Biochemist: The target is a bacterial DUF4268 domain-containing protein: MGIHQPSPSQASRRPRSRASSTSSSAPALPKLDPSTFLRGVIRRVDEGIPADFPAFHSTAHSYMAQMWSGNKQLHYEAWLRERLAVIEVGLHFEADALTNARLLAAFQARDRAIRRTLGAEVRIESWDKGWARVWEPVELAELDRDFLELIGARVAAYVEALEPVLRAEVPSDVAWTEPRRRR

The starting nanobody is: EVQVVESGGGLVQPGGSLRLSCAASGFTFDIYMGLLGWYRQAPGNQHERVAIILRTGSTQYPDSVKGRFTISRDNAKNTGYLQMNSLKSEDTAVYYCATLVSSRGSLGKRYWGQGTQVTVSS

Structural biologist: All structures and binding outcomes here are computed predictions, not laboratory measurements.

Biochemist: Numbering sequentially along each chain, what does the binder's F29S do in CDR1?

Structural biologist: F29 has no stable contact with the target, yet computed binding goes down. The variant has no reliable pose. Contacts don't explain this, though the ring may support the loop's fold.

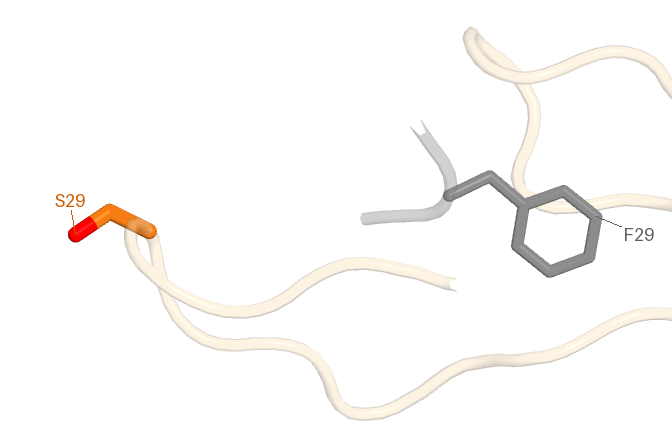
F29S on the parent's pose, old side chain gray and new orange, with no target residue (blue in other close-ups) near enough to draw. Only one of the repeated predictions is pictured each time, with dashes for its possible hydrogen bonds; the text counts only contacts that most of the models share.

Biochemist: And L54R, in CDR2?

Structural biologist: L54 grazes the target's helical E149 and A153. The variant is predicted to bind more weakly, and its placement is uncertain. Arginine may be too long here, despite the nearby negative charge.

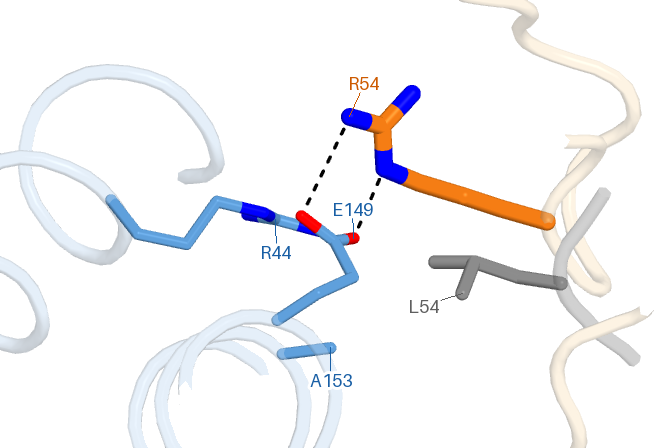
L54R with target R44, E149 and A153.

Biochemist: What about R110N, in CDR3?

Structural biologist: R110 forms salt bridges with target D144 and D146 and rests against the latter. The substitution is expected to reduce affinity. No convincing pose emerges, plausibly because neutral asparagine cannot replace that charge pairing.

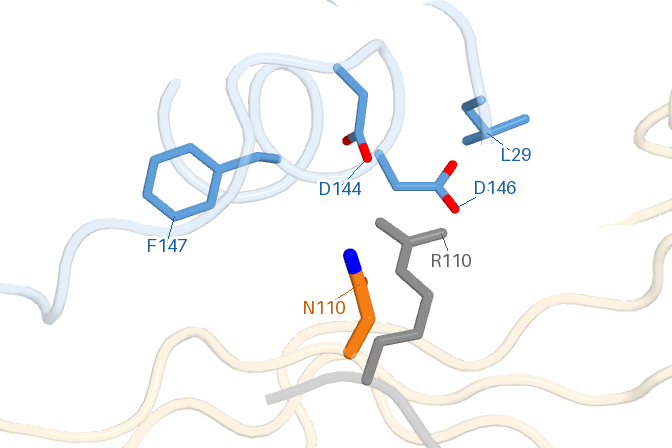
R110N with target L29, D144, D146 and F147.

Biochemist: How does L35Y fare in CDR1?

Structural biologist: L35 sits against target D146 and L150. With tyrosine, computed binding goes down and the pose is unresolved. A larger, more polar side chain probably fits this stretch of helix poorly.

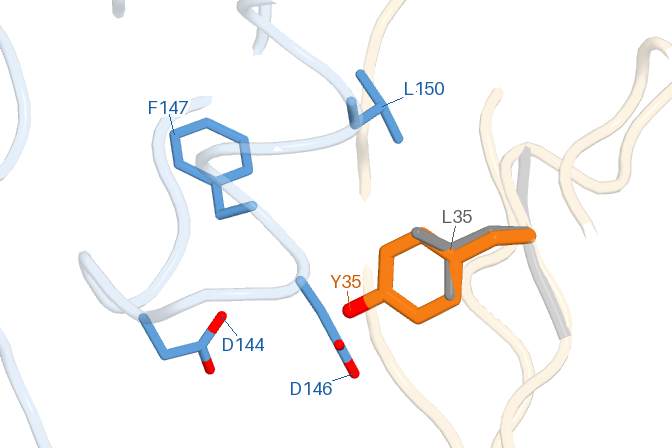
L35Y on the parent's pose, with target D144, D146, F147 and L150.

Biochemist: And Q60Y, in CDR2?

Structural biologist: Q60 lies against target E149 and hydrogen-bonds to it. This variant is predicted to bind more weakly. It cannot be placed reliably; perhaps a rigid ring cannot meet the glutamate as flexible glutamine does.

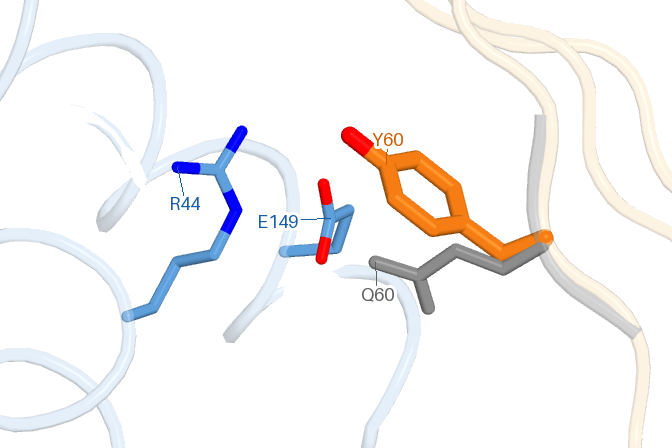
Q60Y on the parent's pose, with target R44 and E149.

Biochemist: What happens with G105I, in CDR3?

Structural biologist: G105 only brushes target E139. Computed binding is essentially unchanged. The pose moves and isoleucine finds no lasting partner, so its bulk seems to add nothing. The starting design remains the parent.

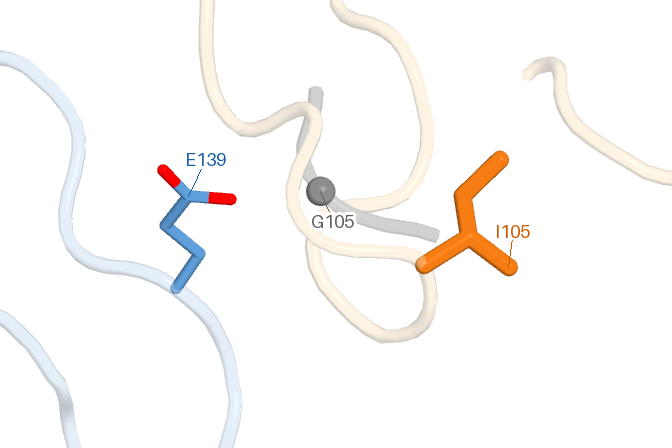
G105I with target E139.

Biochemist: What does R110K do?

Structural biologist: It replaces the arginine paired with target D144 and D146, and is expected to enhance affinity, so this variant becomes the parent. Lysine keeps those salt bridges and the packing against D146. The binder resettles, bringing its L107 against target A85 and its W112 against target L29. A slimmer cation may allow a closer fit.

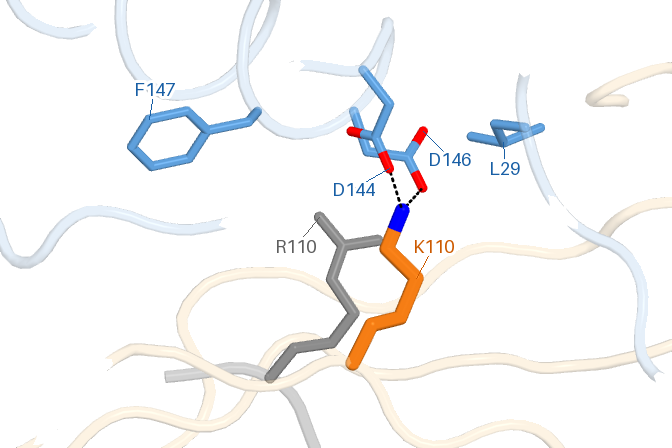
R110K with target L29, D144, D146 and F147.

Biochemist: And K110Y?

Structural biologist: K110 bridges to the target's D144 and D146. Computed binding goes down sharply with tyrosine, and no dependable pose remains. Losing the positive charge beside these aspartates is the likely cause, perhaps compounded by the ring's width.

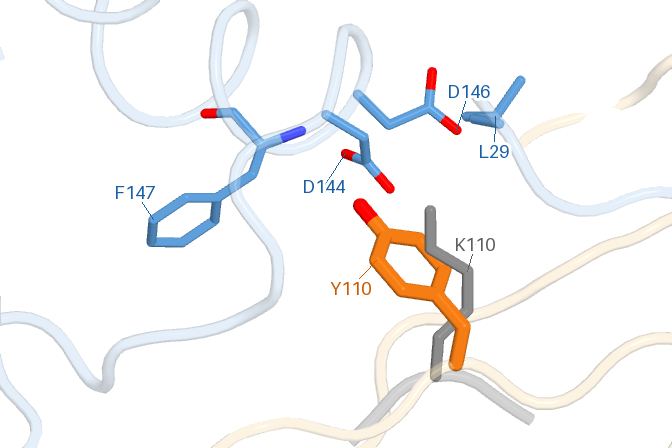
K110Y with target L29, D144, D146 and F147.

Biochemist: How about S103R, also in CDR3?

Structural biologist: S103 has a backbone hydrogen bond with target E139. The variant is predicted to bind more tightly and is the new parent. In the altered pose, that bond is gone and arginine merely skims E139. Longer-range attraction to this acidic surface might help, but direct contacts don't explain the gain.

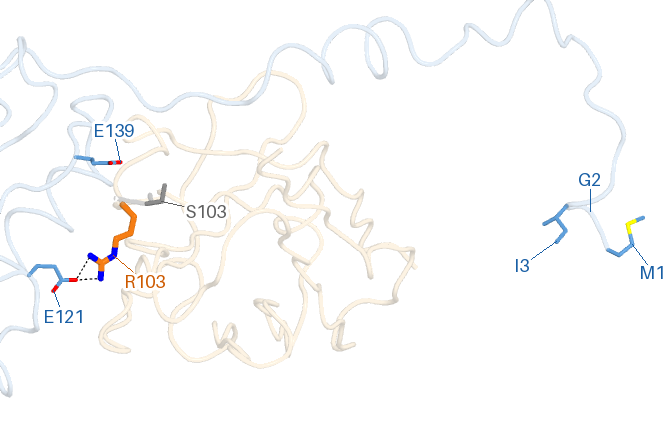
S103R with target M1, G2, I3, E121 and E139.

Biochemist: Back in CDR2, what about I52Y?

Structural biologist: I52 leans on target E149. Tyrosine is expected to reduce affinity. It keeps that contact and adds a hydrogen bond to E149, but the binder moves and its Q60 stops packing there. The new bond apparently fails to repay the disturbance.

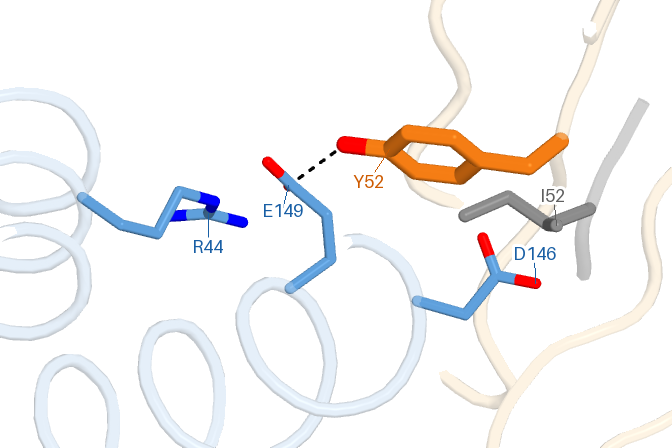
I52Y with target R44, D146 and E149.

Biochemist: What comes of K110W?

Structural biologist: The parent's lysine still pairs with target D144 and D146. With tryptophan, the nanobody is predicted to bind far more weakly and has no trustworthy pose. Alongside asparagine and tyrosine, this suggests that the site needs a positive charge, which neither polarity nor bulk replaces.

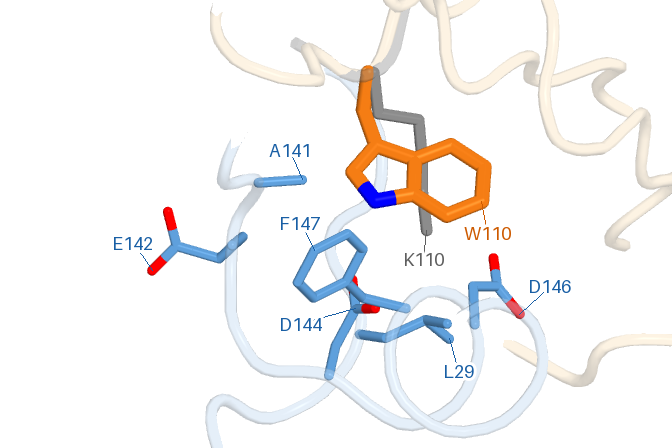
K110W on the parent's pose, with target residues including D144, D146 and F147.

Biochemist: And S102E, in CDR3?

Structural biologist: S102 makes glancing contact with target E139. Computed binding goes down. The pose changes, leaving glutamate just within reach of target L150. Repulsion from the target's acidic residues is a reasonable guess.

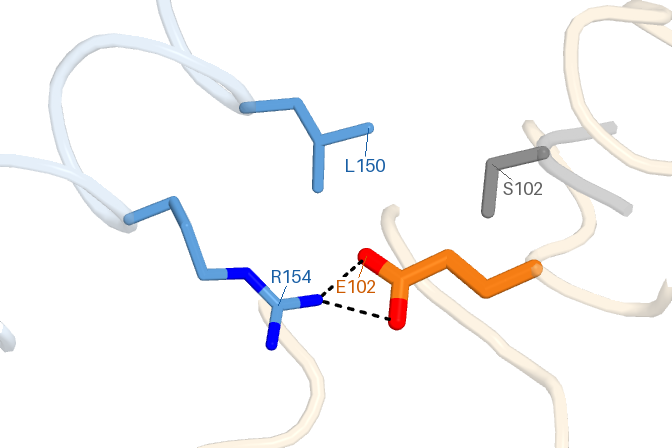
S102E with target L150 and R154.

Biochemist: What about L107F, further along that loop?

Structural biologist: In the current parent, L107 only grazes target E139 and L140. Computed binding goes up, and the substitution is carried forward. Phenylalanine lies against the target loop at L140, A141 and E142, while the adjusted pose brings binder L54 onto target L150. The broad ring probably covers surface that leucine hardly reaches.

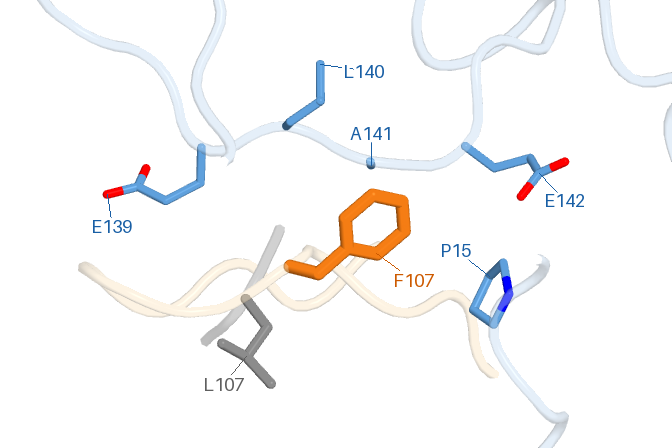
L107F with target P15, E139, L140, A141 and E142.

Biochemist: How does G34R fare in CDR1?

Structural biologist: G34 has only marginal contact with target L150. Arginine is expected to enhance affinity, making this variant the parent. With a shift in pose, R34 forms a salt bridge to target E139. The benefit likely comes from reaching a charge that glycine, lacking a side chain, cannot pair with.

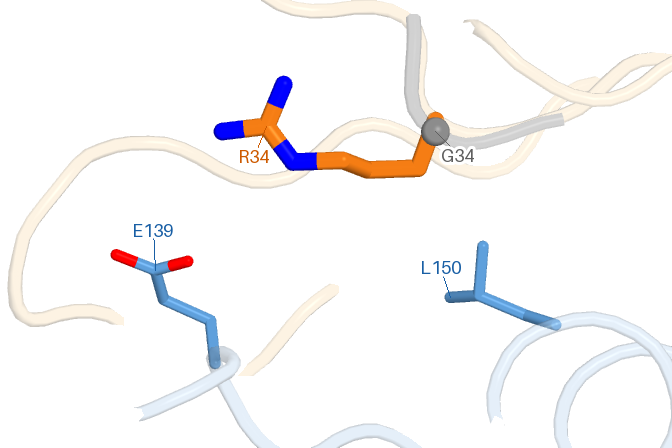
G34R with target E139 and L150.

Biochemist: And F107G?

Structural biologist: F107 covers target L140, A141 and E142. The variant is predicted to bind more weakly, so phenylalanine stays. Glycine just brushes target E139 and L140. Binder S102 gains a hydrogen bond to E139 as the pose adjusts, seemingly too little to offset the lost packing.

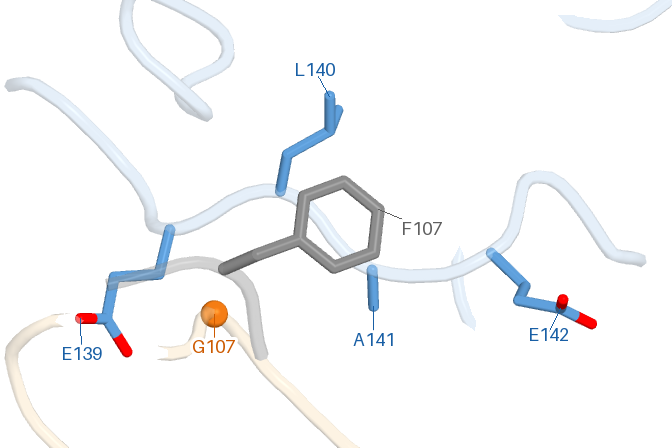
F107G with target E139, L140, A141 and E142.

Biochemist: Which design ranks best overall?

Structural biologist: The one carrying G34R+S103R+L107F+R110K. It is predicted to bind far more tightly than the start, with a confidently modelled interface: EVQVVESGGGLVQPGGSLRLSCAASGFTFDIYMRLLGWYRQAPGNQHERVAIILRTGSTQYPDSVKGRFTISRDNAKNTGYLQMNSLKSEDTAVYYCATLVSRRGSFGKKYWGQGTQVTVSS

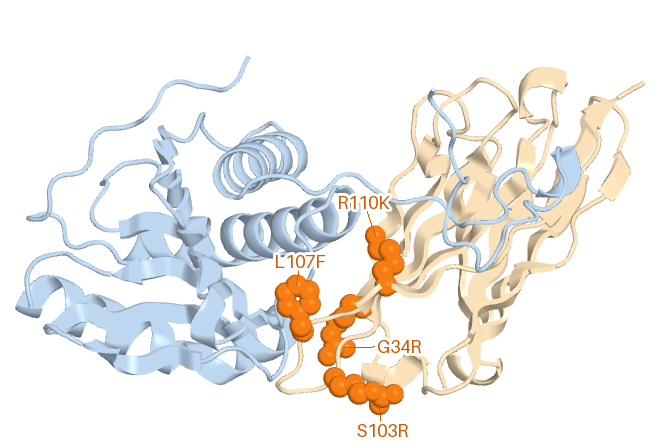
The final complex, target pale blue and binder pale orange, with the side chains of G34R+S103R+L107F+R110K as orange spheres.

Biochemist: So what does this target want from a binder?

Structural biologist: The predictions favor well-placed positive charges facing its acidic residues. Binder K110 pairs with target D144 and D146, where lysine outranks arginine, and binder R34 pairs with target E139. Arginine is also favored at binder position 103, for less clear reasons.

Around those charges they favor snug packing: an aromatic ring at binder position 107 against the target's L140 to E142 loop, and the binder's aliphatic L35, I52 and L54, plus Q60, along the target helix bearing D146, E149 and L150.

The framework makes modelled contacts too, though no variant tests them. Binder Y39 and R49 engage target D146, while binder H47, Y96 and W112 gather around target P27.

In the binder, the predictions disfavor neutral replacements at 110, glutamate at 102, tyrosine at 35, 52 or 60, and removing the rings at 29 or 107. Arginine at 54 is disfavored as well, so added positive charge appears to help only where it fits.